Single edits to a minibinder against an Enterococcus Rep protein

The binder covered a mostly helical surface of its target, where a small hydrophobic patch lay among polar and acidic side chains. The target was an Initiator Rep protein domain-containing protein from Enterococcus, possibly represented here by a single domain.

Target sequence: MRKIVANPIELRDAIRCEKKEIALTSGFANMMRPFAEFQKRTKKEMSINEVTEAVDLPASVVLAFDSKTMDKLFKTYQVVVNEDTAKGVELEYVHV

Starting binder, 77 residues: MSERERLRAELHRVVREMRERGEPPEEVVAAVDRVLAANPGIELEFEPDPNLDDLTQAALIVVRKRHRRAREAAAAQ

A model of the two together, with the target as the first chain:
Amino acid sequence: MRKIVANPIELRDAIRCEKKEIALTSGFANMMRPFAEFQKRTKKEMSINEVTEAVDLPASVVLAFDSKTMDKLFKTYQVVVNEDTAKGVELEYVHV
Amino acid sequence: MSERERLRAELHRVVREMRERGEPPEEVVAAVDRVLAANPGIELEFEPDPNLDDLTQAALIVVRKRHRRAREAAAAQ
Repeated sequence: MRKIVANPIELRDAIRCEKKEIALTSGFANMMRPFAEFQKRTKKEMSINEVTEAVDLPASVVLAFDSKTMDKLFKTYQVVVNEDTAKGVELEYVHV
Repeated sequence: MSERERLRAELHRVVREMRERGEPPEEVVAAVDRVLAANPGIELEFEPDPNLDDLTQAALIVVRKRHRRAREAAAAQ
């Protein structure tokens, strides 16, 4: 079942519940795009501290994500970024 | 109680109270910045600090990165 999330708290909760497919609304996807692009480039696990040093993220994102959530994002999810749509960026996390 | 322990306690109190009031994340970051400014010379040198909760640690990370970016911008001029 696909879960649609619109903010960092909803994303964190969906990840904690290990939802199989998590789709971000367009506005939220734009906010998360720098993190998602960095995640695609990086094949290694990173803490929120390390990511925050490498990527400019809004405080709302940084304060929503704890280490457990970051672990799951890097270990158990694959990010899919689609820039070809008329809607702008589409972003989805798929449980592996 | 050491000065570091007092600083940690003050950070926790501020962050907890603001979270309970539902304050926006940017206001939490600003408050942490003010607490640090009020306690110059006291350094929490470890990241992650094992005596800070996750939310306080996250806010501290944001403040430290902003200070570092400000120093880098000043040095580049």

In the starting design, binder helices 2 and 3 met the patch formed by target A59, V62 and L63, while binder K65 and R68 formed salt bridges with target D56 and E53, respectively. All structures and effects on binding were computed predictions, presumably reasonable but never measured. Each variant made one edit to the template, meaning the best design up to that point.

1. A58→L enlarged a helix 3 alanine that rested against target V62. The prediction was that the target would be held more weakly, and the edit was dropped. No reliable bound arrangement emerged, so new contacts could not be assigned. Leucine's branched, wholly nonpolar side chain may have fitted this site poorly.

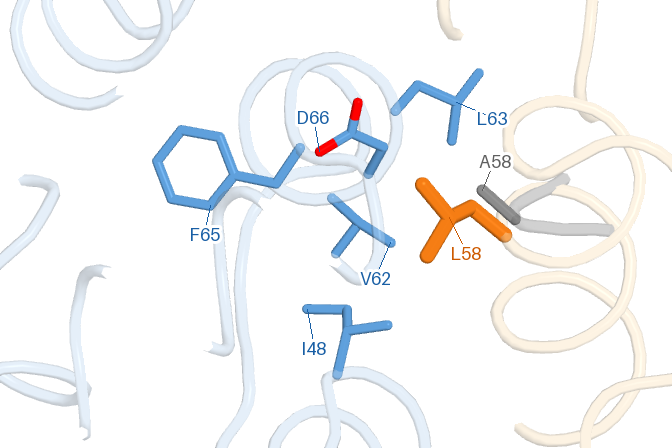
A58→L, with the old side chain in gray, the new one in orange, and target I48, V62, L63, F65 and D66 in blue. Dashes in these pictures mark polar contacts in a single prediction; the text goes by what most predictions agree on, which may be fewer bonds.

2. L55→K put a positive charge in place of a helix 3 leucine that lay against target L63. Introduced into the binder, it compromised the predicted affinity, and L55 stayed. The complex could not be modelled with confidence. A charged group is costly to shield from water, which probably made lysine a poor partner for the target's leucine.

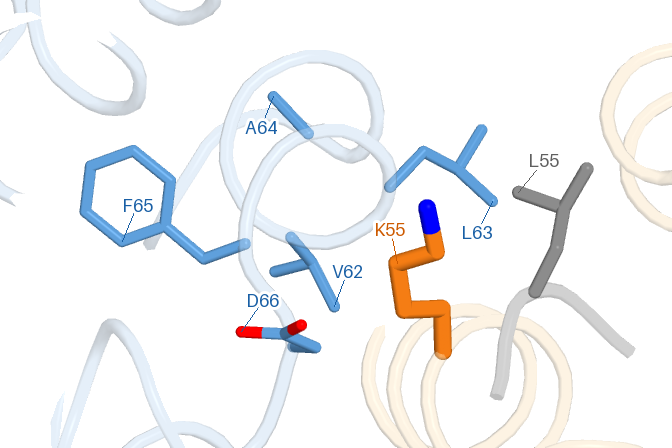
L55→K beside target V62, L63, A64, F65 and D66.

3. L55→Y offered target L63 an aromatic ring in place of the same leucine. The computed verdict was neutral for binding, and the template was unchanged. The tyrosine also packed against target L63, apparently preserving the contact without finding another partner.

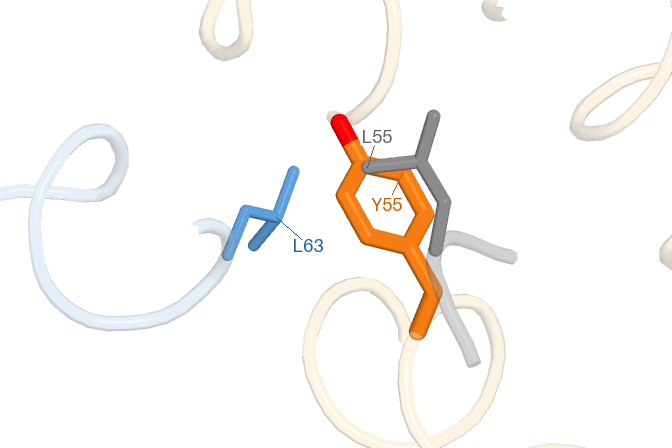
L55→Y beside target L63.

4. E26→M replaced a helix 2 glutamate that only grazed target A59 with a flexible, nonpolar residue. Compared with the template, its modelled binding was judged worse, and it was set aside. The binder's placement became uncertain, a result that the glutamate's marginal contact did not explain.

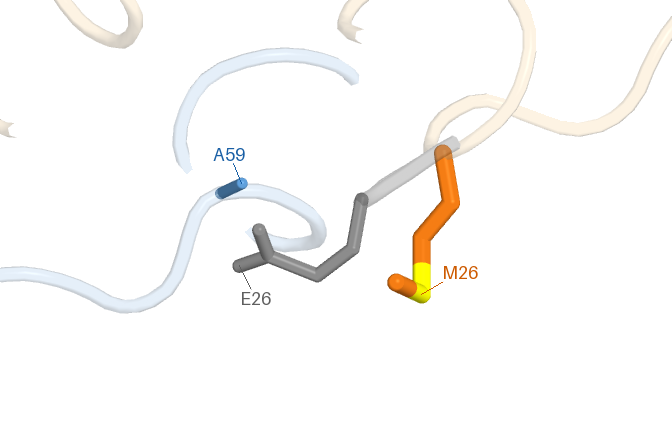
E26→M near target A59.

5. E26→Y exchanged that glutamate, at the fringe of target A59, for an aromatic residue. The calculation suggested poorer binding, so E26 was retained. Again there was no dependable complex to inspect. Both replacements removed a negative charge, so the charge, or simply a strongly polar side chain, may have mattered here.

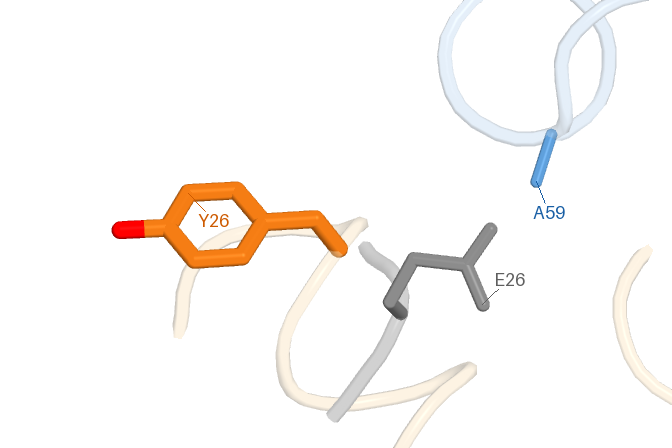
E26→Y near target A59.

6. P25→A removed a helix 2 proline that sat against target A59 and S60. With this edit the target was expected to be held more tightly, and the variant became the template. The alanine kept both contacts and also reached target L63. Losing the rigid proline ring may have let the helix settle more closely onto the hydrophobic patch.

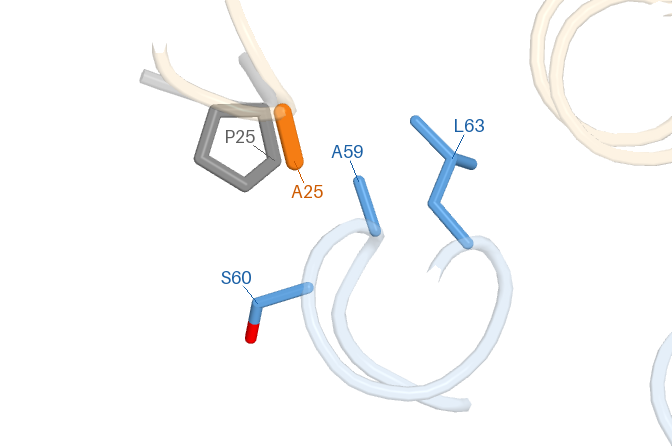
P25→A with target A59, S60 and L63.

7. A58→G deleted a methyl group that, in the new template, touched target V62 and L63. Predicted affinity was about conserved, and the edit was not taken up. Glycine only brushed target N49, V62 and L63, and binder V29 lost its contact with target L63. A close approach between the like charges of binder R19 and target R12 also disappeared, which perhaps offset the lost packing.

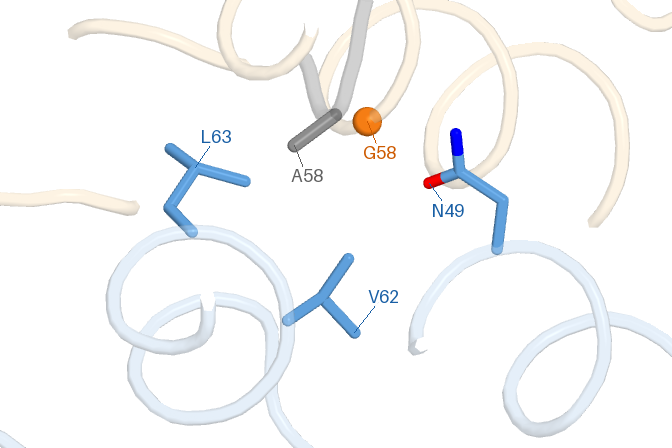
A58→G with target N49, V62 and L63.

8. L55→F substituted phenylalanine for the helix 3 leucine next to target L63. The edit was computed to be destabilizing for binding and was discarded. No trustworthy bound structure resulted. The contacts did not explain why tyrosine had been tolerated and phenylalanine was not, although the two differed by a hydroxyl group and were tried on different templates.

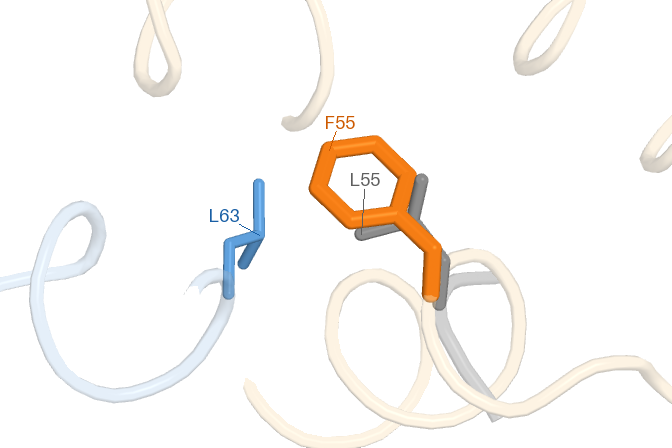
L55→F beside target L63.

9. V62→W placed the largest side chain at binder position 62 in helix 3, where valine had packed against the target's own V62. Set against the template, the variant was predicted to bind worse, and the valine stayed. The binder could not be placed reliably. The double ring was plausibly too large for the space between the helices.

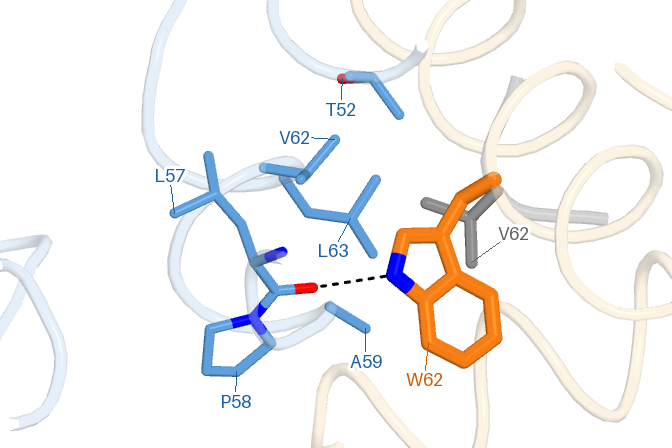
Binder V62→W among target T52, L57, P58, A59, V62 and L63.

10. P48→Y changed a binder loop proline that made only glancing contact with target N49. Modelling suggested much poorer binding, and the edit was rejected. The bound arrangement was uncertain, and so faint a contact could hardly account for the loss. Because proline restricts the backbone, it may have held the loop before helix 3 in a useful shape.

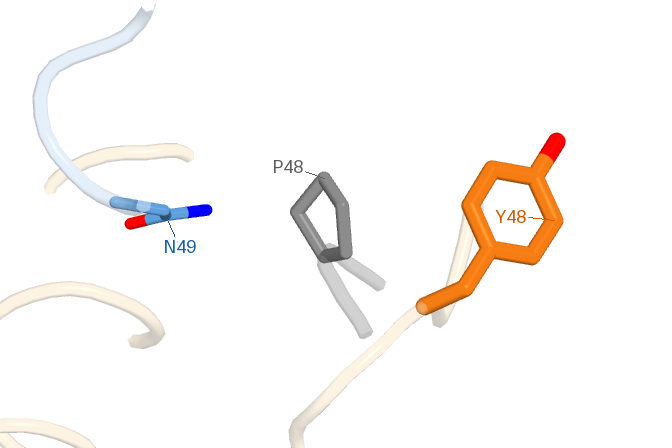
P48→Y near target N49.

11. V62→Y tried a single ring bearing a hydroxyl in place of the binder valine facing target V62. Had it been adopted, the target would have been held far more weakly, according to the prediction. Like tryptophan, tyrosine yielded no credible complex. Crowding was again a likely cause, perhaps made worse by bringing a hydroxyl into nonpolar surroundings.

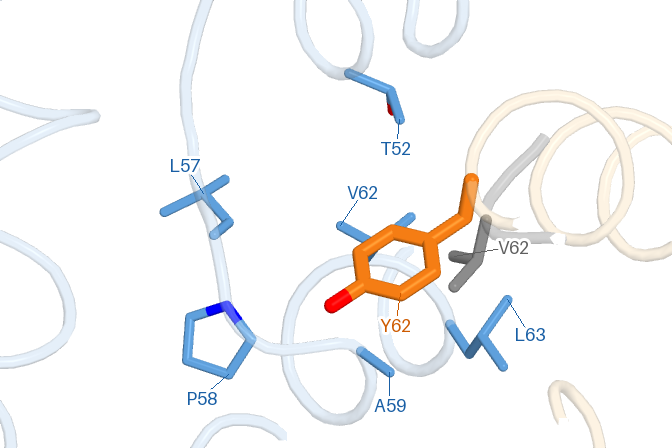
Binder V62→Y among target T52, L57, P58, A59, V62 and L63.

12. D54→E lengthened by one carbon a helix 3 aspartate that touched target D66 and hydrogen-bonded to target S67. Once introduced, it improved the predicted affinity and was carried forward. The glutamate kept a hydrogen bond to S67, added one to that residue's backbone, and no longer packed against D66. Since the charge was unchanged, the gain probably came from the longer reach.

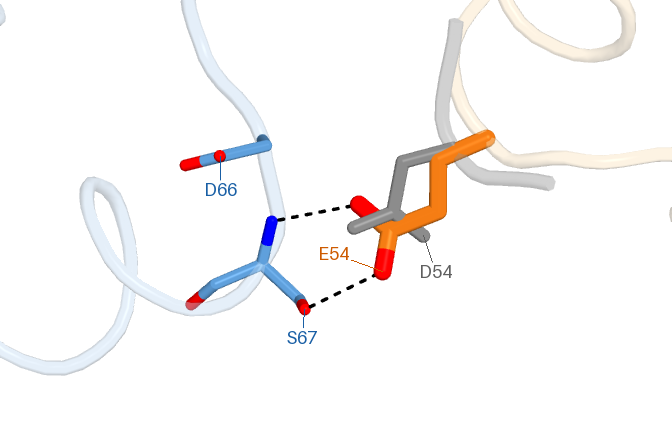
D54→E with target D66 and S67.

13. A58→E brought a negative charge to the helix 3 site where alanine now leaned on target L63. The computed verdict was strongly destabilizing for binding, and the template stood. No new contacts could be read with confidence. A carboxylate here would presumably have been partly buried against nonpolar residues, and might also have been repelled by target D66.

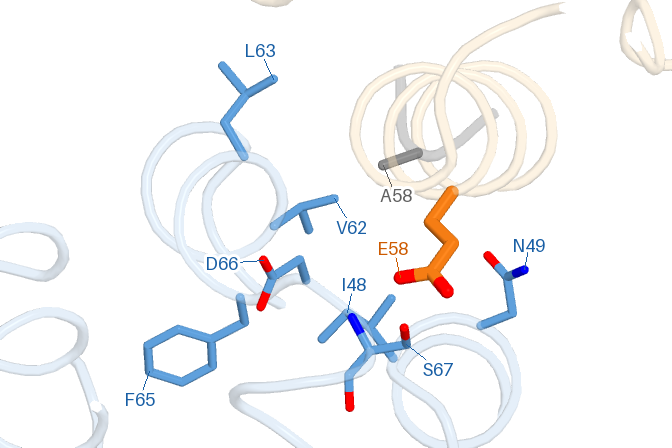
A58→E among target I48, N49, V62, L63, F65, D66 and S67.

14. E54→H replaced the newly adopted glutamate, which made two hydrogen bonds to target S67. Relative to the template, its modelled binding was judged far worse, and E54 was kept. Histidine lay against target F65 and D66 but made neither bond. Their loss seemed to outweigh both the new packing and the removal of a close approach between the negative charges of binder E47 and target E53.

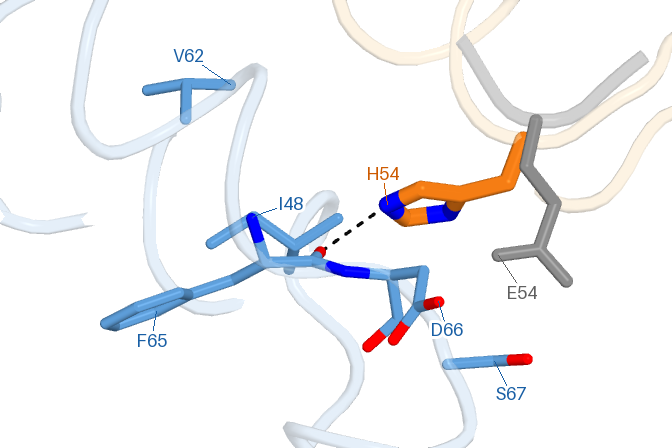
E54→H among target I48, V62, F65, D66 and S67.

15. A58→N installed a small, neutral amide in place of the alanine touching target L63. The prediction pointed to better binding, and this variant became the template. The asparagine hydrogen-bonded to the backbone of target V62 and F65 and packed against that valine. Elsewhere, binder E54 gained contact with target D66 and binder V62 with target A59, while binder K65 stopped packing against target T52. Asparagine apparently had the length and chemistry to satisfy backbone groups beside the hydrophobic patch. Its side chain can donate hydrogen bonds, an ability that alanine, glycine, leucine and charged glutamate all lack.

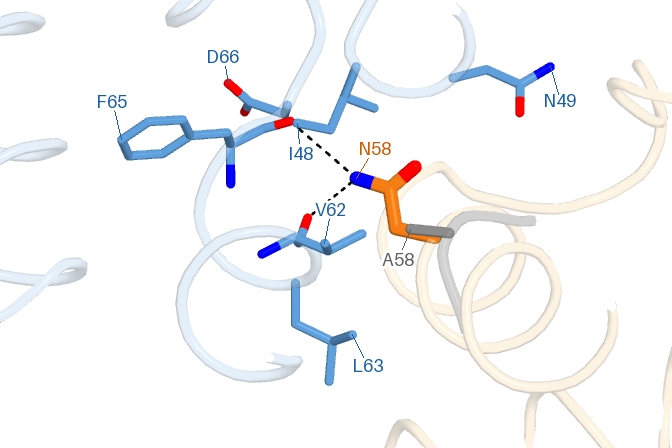
A58→N among target I48, N49, V62, L63, F65 and D66.

16. V62→F set a purely nonpolar ring where the binder valine now met target A59 and V62. The target was expected to be held more weakly, so the edit was left out. Phenylalanine kept both contacts and added target P58. Binder V29 also gained packing with target A59 and L63, as did binder K65 with target T52. However, K65 lost its hydrogen bond to the T52 backbone, and binder E54 lost packing against target S67. All three aromatics had now fared worse than valine, suggesting that bulk here disturbed the fit even when it added contacts.

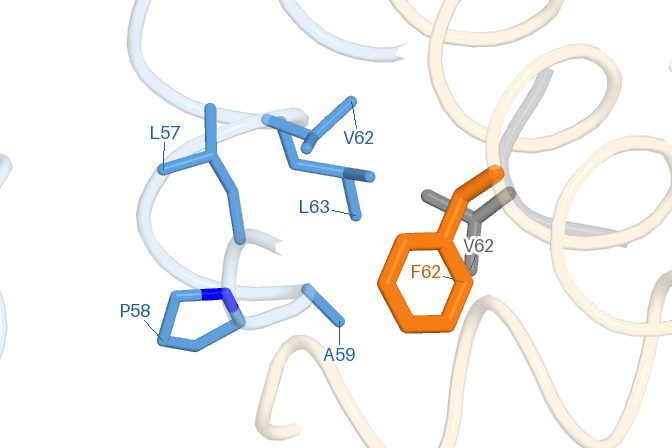
Binder V62→F among target L57, P58, A59, V62 and L63.

17. I61→P put proline within helix 3, replacing an isoleucine that rested on target N49. In the binder, it severely compromised the predicted affinity and was not retained. No convincing complex was obtained. Proline lacks the backbone hydrogen needed for helical bonding, so it probably distorted the helix that carried most of the interface, besides removing the isoleucine's contact.

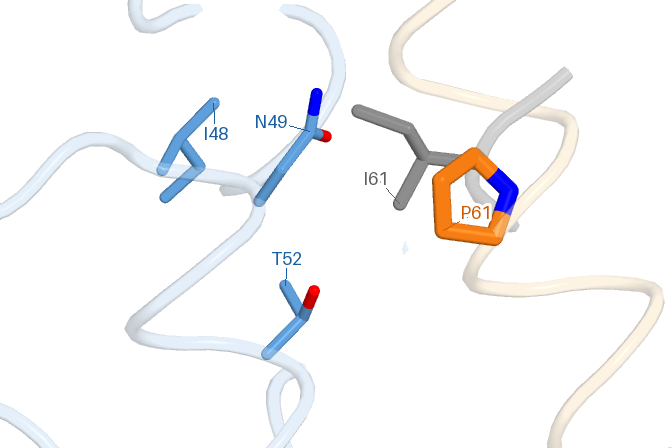
I61→P with target I48, N49 and T52.

18. K65→A shortened a helix 3 lysine that formed a salt bridge with target D56 and a hydrogen bond to the backbone of target T52. The computed verdict was stabilizing for binding, and the edit was adopted. Alanine gave up both interactions and scarcely reached T52, and binder E54 lost packing against target S67. In exchange, binder E26 packed against target A59, and binder E47 both touched and hydrogen-bonded to target N49. Removing the long side chain may have allowed the binder to seat itself better. Exposed salt bridges often contribute little because water competes for both charges, which could have made this one cheap to lose.

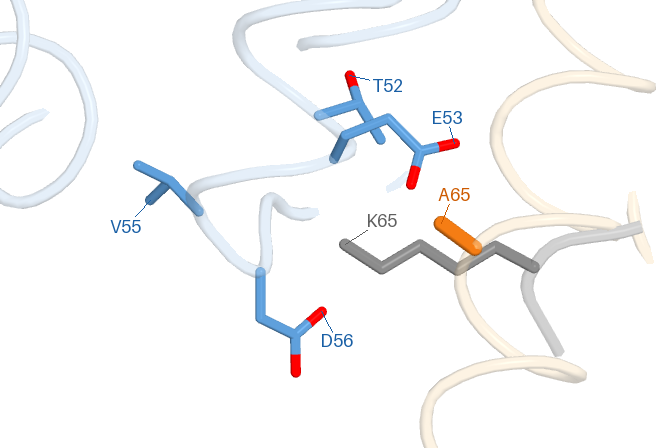
K65→A with target T52, E53, V55 and D56.

The best design overall carried P25→A + D54→E + A58→N + K65→A. It was predicted to bind far better than the starting design, and its interface was modelled with confidence.

Final binder: MSERERLRAELHRVVREMRERGEPAEEVVAAVDRVLAANPGIELEFEPDPNLDELTQNALIVVRARHRRAREAAAAQ

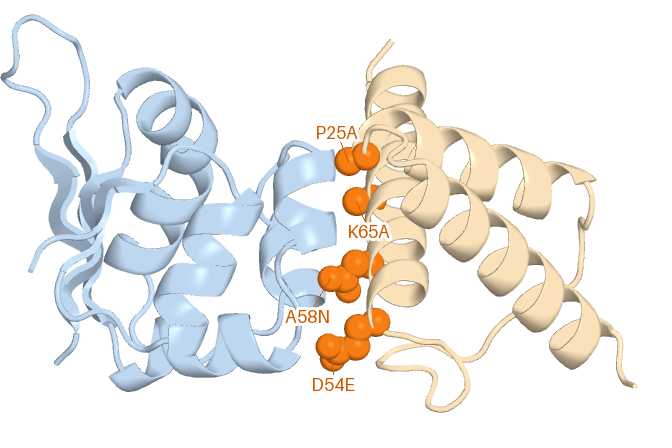
The whole final complex, with the target in pale blue, the binder in pale orange, and the side chains that differ from the start as orange spheres.

Taken together, the predictions favored compact nonpolar side chains over the target's hydrophobic patch. Binder A25 covered target A59 and S60, binder V28 and L55 met target L63, and binder V62 met target A59 and V62. Beside the patch, they favored polar side chains able to reach the target backbone: a neutral amide at binder position 58 for target V62 and F65, and glutamate at position 54 for target S67. On the other flank, binder I61 lay against target N49 and T52, and alanine was preferred to lysine at position 65. Binder E47 bonded to target N49, R68 paired with target E53, and R69 bonded to the backbone of target T52 and V55, although these three were never edited.

The predictions argued against aromatic rings at binder position 62, leucine or glutamate at 58, histidine at 54, and lysine or phenylalanine at 55, where tyrosine was merely tolerated. They also disfavored methionine or tyrosine in place of E26, tyrosine in place of loop P48, and proline at position 61 within helix 3. On this surface, they favored close fit and well-placed hydrogen bonds over added bulk.